Engineer: The target is the heavy metal resistance transcriptional regulator HmrR from Pseudomonadota.

Target sequence: MKKNTDETRDGLSVSRLRGSISNRGSKSHKNLRRVDLARATGCNLETIRYYEKIGVMPEPPRSKNGYRNYQLEHLQRLGFVMRARDLGFSLAEVRELLTLVDGGMQTCAQVRNVAQKHLDDIEVKIDALVRVRGVLSHTVARCSGKQIPDCAVIDALQPVFDAA

Starting minibinder: MSEKAMYEIQIDVGEHMLAVKESGGADDPVDRILDAVIRHVERAEDPRDKNRIEAFFDQTANVDAAGVEAALARVRRLADAQ

Analyst: All structures and outcomes here are computed predictions, and none has been confirmed by experiment.

Engineer: What does N51I, in the binder's helix 3, do?

Analyst: It is predicted to be strongly deleterious, so the starting design remains the incumbent. Binder N51 only grazes target R85 and S90, yet with isoleucine the model cannot place the binder reliably. A branched hydrocarbon may suit those polar neighbours poorly, though such light contact hardly explains so large a drop.

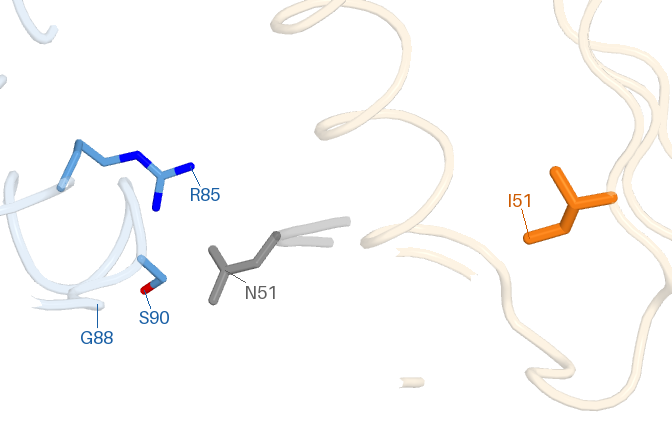
N51I is overlaid on the earlier pose near target R85, G88 and S90, with the old side chain gray, the new one orange and target residues blue. Dashes in these pictures mark polar contacts in a single prediction; the text counts only contacts that most of the models share.

Engineer: How about A55T, one turn along that helix?

Analyst: Predicted binding is greatly improved, and this becomes the incumbent. Alanine has no stable target contact, while threonine brushes target R85, and binder N51 now rests against target S90. Binder D35 loses its salt bridge to target K53, and binder D58 its hydrogen bond to target T47. A small hydroxyl group plausibly suits the arginine's surroundings, but the contacts explain the gain only in part.

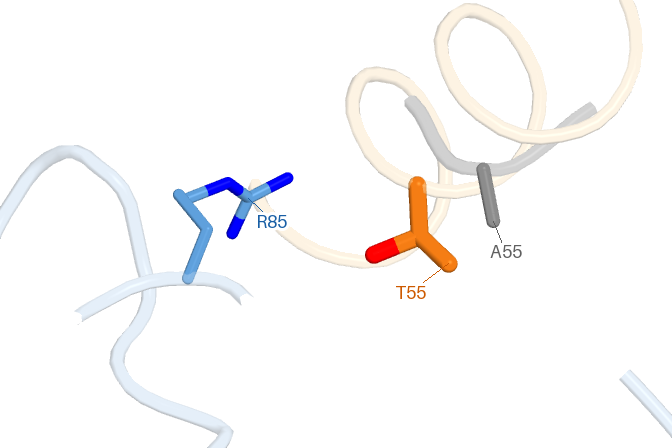
A55T is shown beside target R85.

Engineer: Keeping T55, what if we combine I38V in helix 2, Q59F in helix 3 and R74W in helix 4?

Analyst: That design scores far below the incumbent and is dropped. Beforehand, binder I38 lies against target Y50, K53 and I54, binder R74 forms a salt bridge with target D162, and binder Q59 has no consistent partner. Afterwards there is no dependable complex, and this design alone cannot assign the blame.

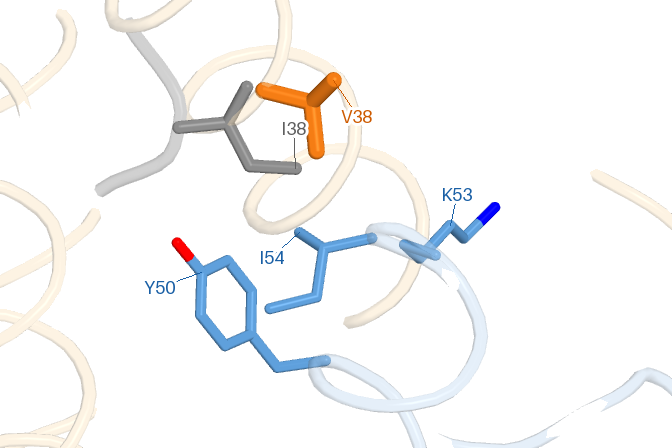
I38V is shown with target Y50, K53 and I54.

Engineer: And I33L by itself, in helix 2?

Analyst: It is predicted to be neutral, so the incumbent stays. Neither side chain makes lasting contact with the target, and exchanging similar hydrophobic residues probably leaves the binding face undisturbed.

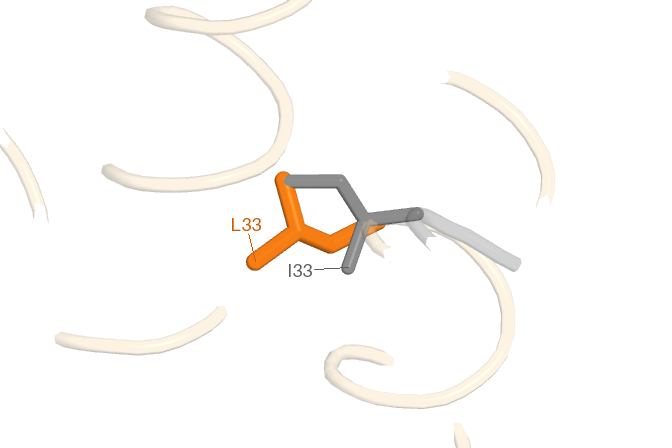
I33L is shown with no target residue close enough to draw.

Engineer: What does Q59F do alone?

Analyst: Predicted binding is sharply reduced, and we keep glutamine. Binder Q59 has no regular target contact, so lost contacts don't explain why the placement becomes uncertain with phenylalanine. This mutation could account for the earlier triple's result, although that doesn't clear I38V or R74W.

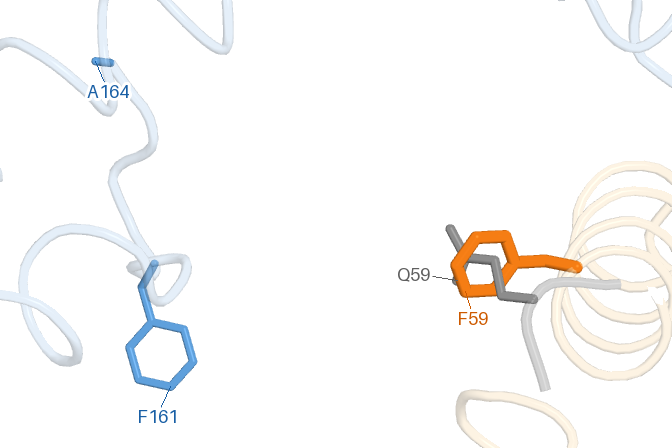
Q59F is shown with target F161 and A164.

Engineer: What about N62M, in helix 3?

Analyst: By the model, it is much less likely to bind, and it is set aside. Binder N62 hydrogen bonds to target N44, whereas the methionine design finds no convincing arrangement. Methionine lacks the amide's hydrogen bonding groups, which suggests this position prefers a polar side chain.

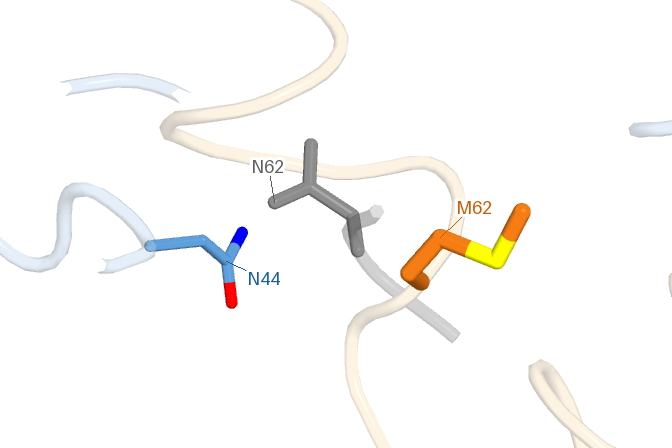
N62M is overlaid on the earlier pose beside target N44.

Engineer: How does E54D, also in helix 3, fare?

Analyst: It scores far below the incumbent, so glutamate stays. Binder E54 hydrogen bonds to target Y50 and nestles against that ring and target L91. Aspartate keeps the charge but is one carbon shorter, and no reliable complex emerges. The extra reach may matter with this set of neighbours.

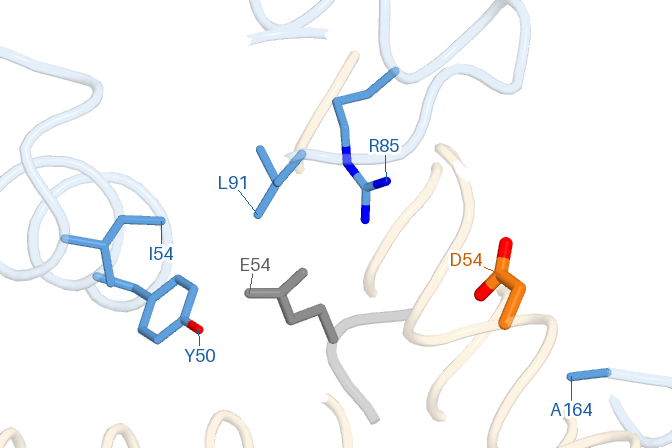
E54D is overlaid on the earlier pose near target Y50, I54, R85 and L91.

Engineer: Suppose we make I33L together with D58E and N62R in helix 3.

Analyst: The combination is predicted to be beneficial and becomes the incumbent. Binder D58 already has a salt bridge to target R85; the longer E58 keeps it and adds a hydrogen bond to target Y51. Binder T55 now hydrogen bonds to that same arginine. At binder position 62, the hydrogen bond to target N44 gives way to glancing contact with target N44 and D86, while binder L33 stays off the interface. The richer polar network is a plausible cause, but no single mutation can be credited.

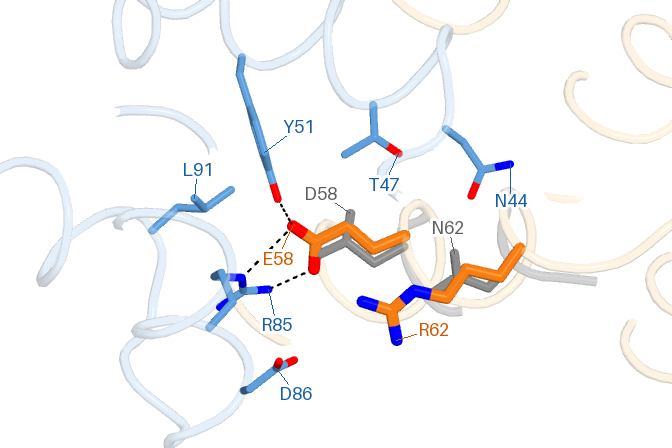
D58E and N62R are shown with target N44, Y51, R85 and D86.

Engineer: With those three carried forward, what does E54D do now?

Analyst: Predicted binding is essentially unchanged, and the incumbent keeps E54. Here aspartate preserves both the hydrogen bond to target Y50 and the packing against target Y50 and L91. Perhaps the added hydrogen bonds nearby steady helix 3 enough to accommodate a shorter acid. The same mutation can have very different effects in different backgrounds.

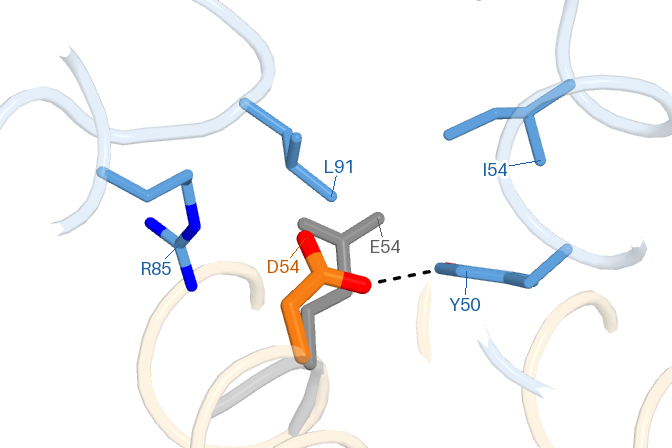
E54D is shown with target Y50, I54, R85 and L91.

Engineer: And E54F at the same position?

Analyst: That is predicted to be highly deleterious and is rejected. The model no longer settles on a binding mode. Phenylalanine could in principle pack against target Y50 and L91, but it is bulkier and cannot make the acid's hydrogen bond to the tyrosine. Either difference could be responsible.

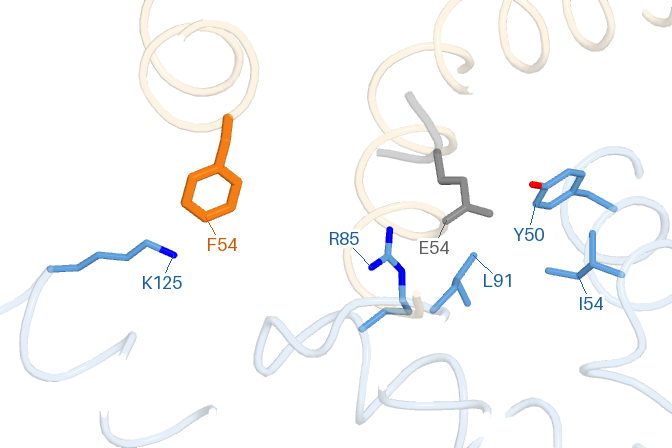
E54F is overlaid on the earlier pose near target Y50, I54, R85 and L91.

Engineer: What happens with A61L, further along helix 3?

Analyst: Predicted binding is greatly reduced, so alanine stays. Binder A61 sits against target N44 and makes a backbone hydrogen bond to it. Leucine keeps that bond, adds one to target T47 and packs against target Y50. Elsewhere, binder F57 loses target T47, binder D28 replaces D27 in pairing with target R49, and binder D31 picks up target K53. The larger side chain seems to shift the interface into a poorer fit despite the new contacts.

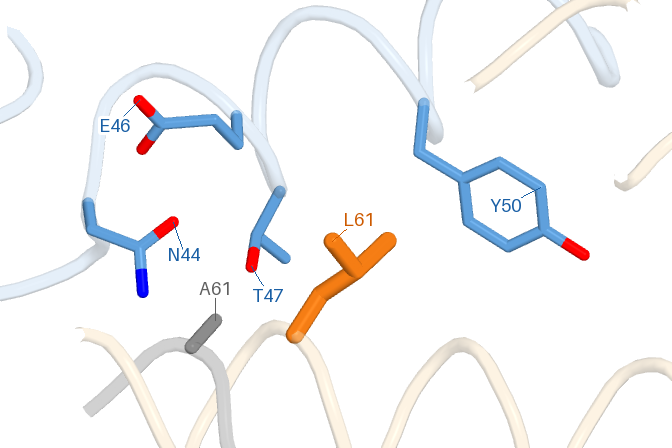
A61L is shown with target N44, E46, T47 and Y50.

Engineer: Back at binder position 51, how does N51S compare?

Analyst: It scores about level with the incumbent, which stands. By now binder N51 hydrogen bonds to target R85 and leans on target S90, while serine only skims S90. That hydrogen bond appears dispensable. Together with N51I, this suggests a preference for small polar residues, although the backgrounds differ.

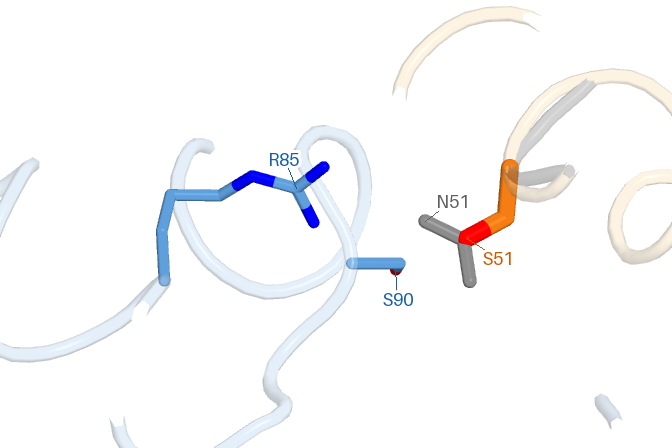
N51S is shown near target R85 and S90, with the old binder overlaid on the new pose.

Engineer: What about E54V, F57V and R62P together, all in helix 3?

Analyst: The model rates that design far less likely to bind, and it is discarded. In the incumbent, binder E54 engages target Y50 and L91, binder F57 covers target E46, T47 and Y50, and binder R62 grazes target N44 and D86. The variant has no trustworthy placement. The valines remove a hydrogen bonding group and a broad ring, and proline can disrupt a helix, so any of them may contribute.

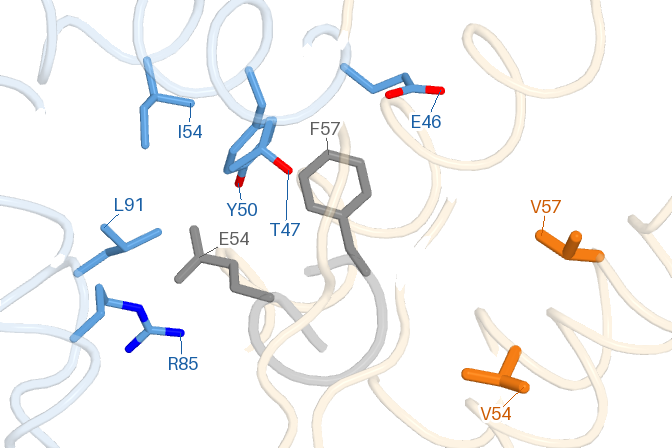
E54V and F57V are overlaid on the earlier pose near target E46, T47, Y50 and L91.

Engineer: Over in helix 2, what does D31E do?

Analyst: It scores far below the incumbent, so we retain aspartate. Binder D31 forms a salt bridge with target R49, and with glutamate the model cannot position the binder with confidence. Since the charge is the same, the likely issue is side chain length and geometry.

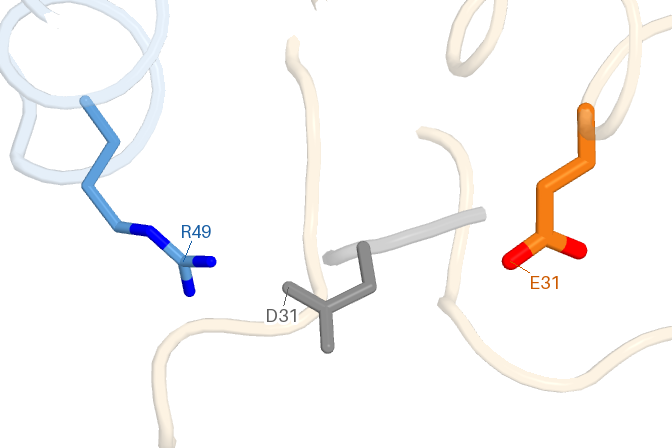
D31E is overlaid on the earlier pose beside target R49.

Engineer: And L34N, a turn further on?

Analyst: The mutation is predicted to be neutral and isn't adopted. Binder L34 lies across target R49, Y50 and K53. Asparagine keeps the tyrosine contact and hydrogen bonds to the backbone of target E46, while binder D31 gains a salt bridge to target K53. These polar contacts may offset the lost packing.

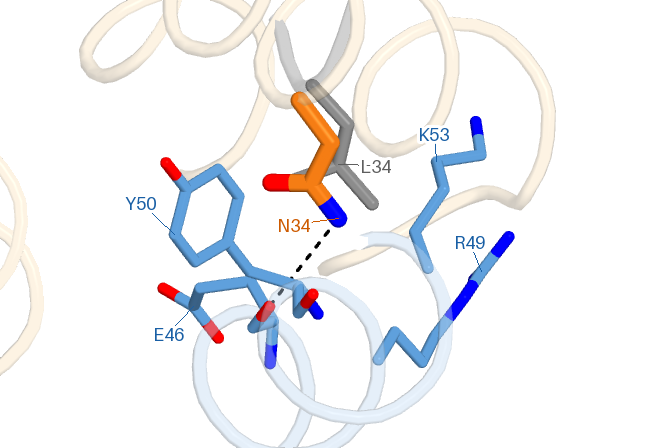
L34N is shown with target E46, R49, Y50 and K53.

Engineer: What if R62Q comes with V75A and D80A in helix 4?

Analyst: Predicted binding is about the same, and the incumbent holds. Glutamine retains the faint contact with target N44 but not with target D86, and neither helix 4 position engages the target before or after. Binder position 62 apparently doesn't need a positive charge.

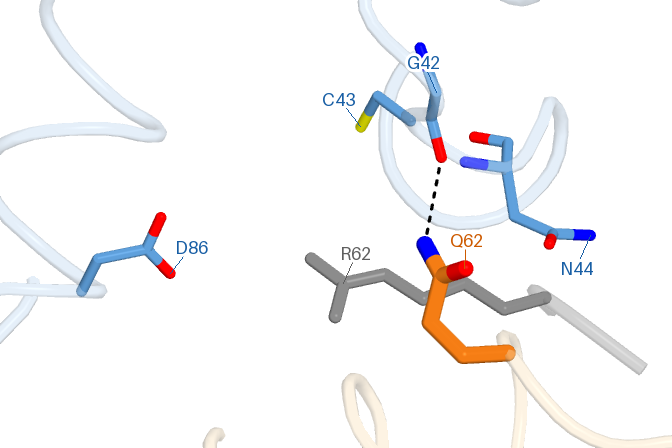
R62Q is shown with target G42, C43, N44 and D86.

Engineer: How about V30D in helix 2, with E54F and R62L?

Analyst: Together they are predicted to be strongly deleterious, and none is kept. Binder V30 normally packs against target E46 and R49, but this design yields no credible complex. Aspartate might repel that glutamate, and leucine puts hydrocarbon near target N44 and D86. However, E54F alone already causes a large drop, so the other two cannot be judged.

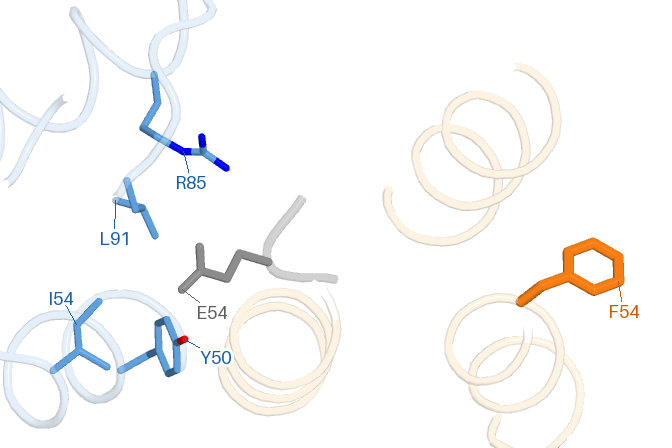
E54F is overlaid on the earlier pose among target Y50, I54, R85 and L91.

Engineer: And Q10F in helix 1, with I38A and D80A?

Analyst: That design scores on a par with the incumbent, which remains in place. Binder I38 rests on target Y50 and K53, while alanine reaches only K53. Binder positions 10 and 80 have no persistent target contact in either design. A large side chain at binder position 38 seems unnecessary here.

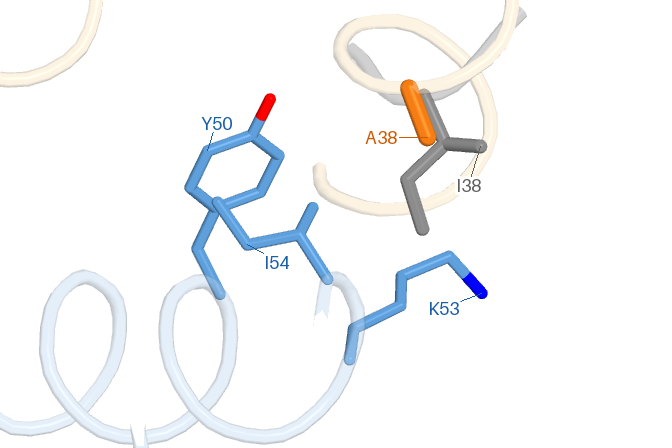
I38A is shown with target Y50, K53 and I54.

Engineer: Which design is best overall?

Analyst: The one carrying I33L, A55T, D58E and N62R. It scores far above the start, and its interface is predicted with confidence.

Its sequence is: MSEKAMYEIQIDVGEHMLAVKESGGADDPVDRLLDAVIRHVERAEDPRDKNRIETFFEQTARVDAAGVEAALARVRRLADAQ

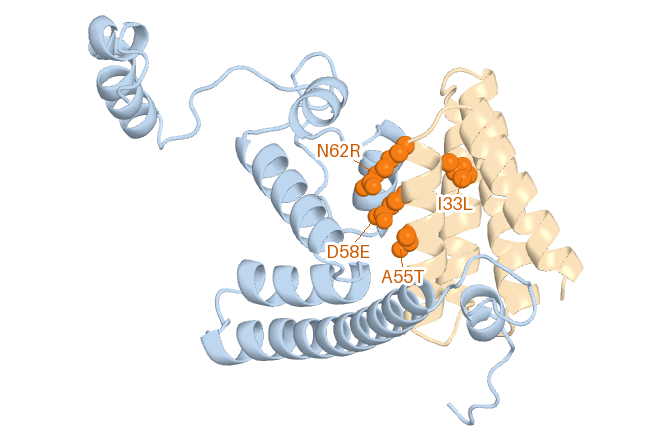
The final complex is shown with the target pale blue, the binder pale orange and the side chains that differ from the start as orange spheres.

Engineer: What does this target want from a binder?

Analyst: The predictions favor helices 2 and 3 enclosing target Y50 with binder L34, V37, I38, E54 and the aromatic F57. Beside them, binder V20 and V30 pack against target E46, and binder D27 and D31 pair with target R49. On helix 3, they favor an acid at 54 to hydrogen bond to target Y50, with glutamate the safer choice, and threonine at 55 beside target R85. The best design also has glutamate at 58, reaching target Y51 and R85, and a small alanine at 61 against target N44.

In that background, the model tolerates asparagine at binder position 34, alanine at 38, serine at 51 and glutamine at 62. It disfavors lengthening the acid at 31, phenylalanine at 54 or 59, leucine at 61, and the hydrophobic replacements isoleucine at 51 and methionine at 62.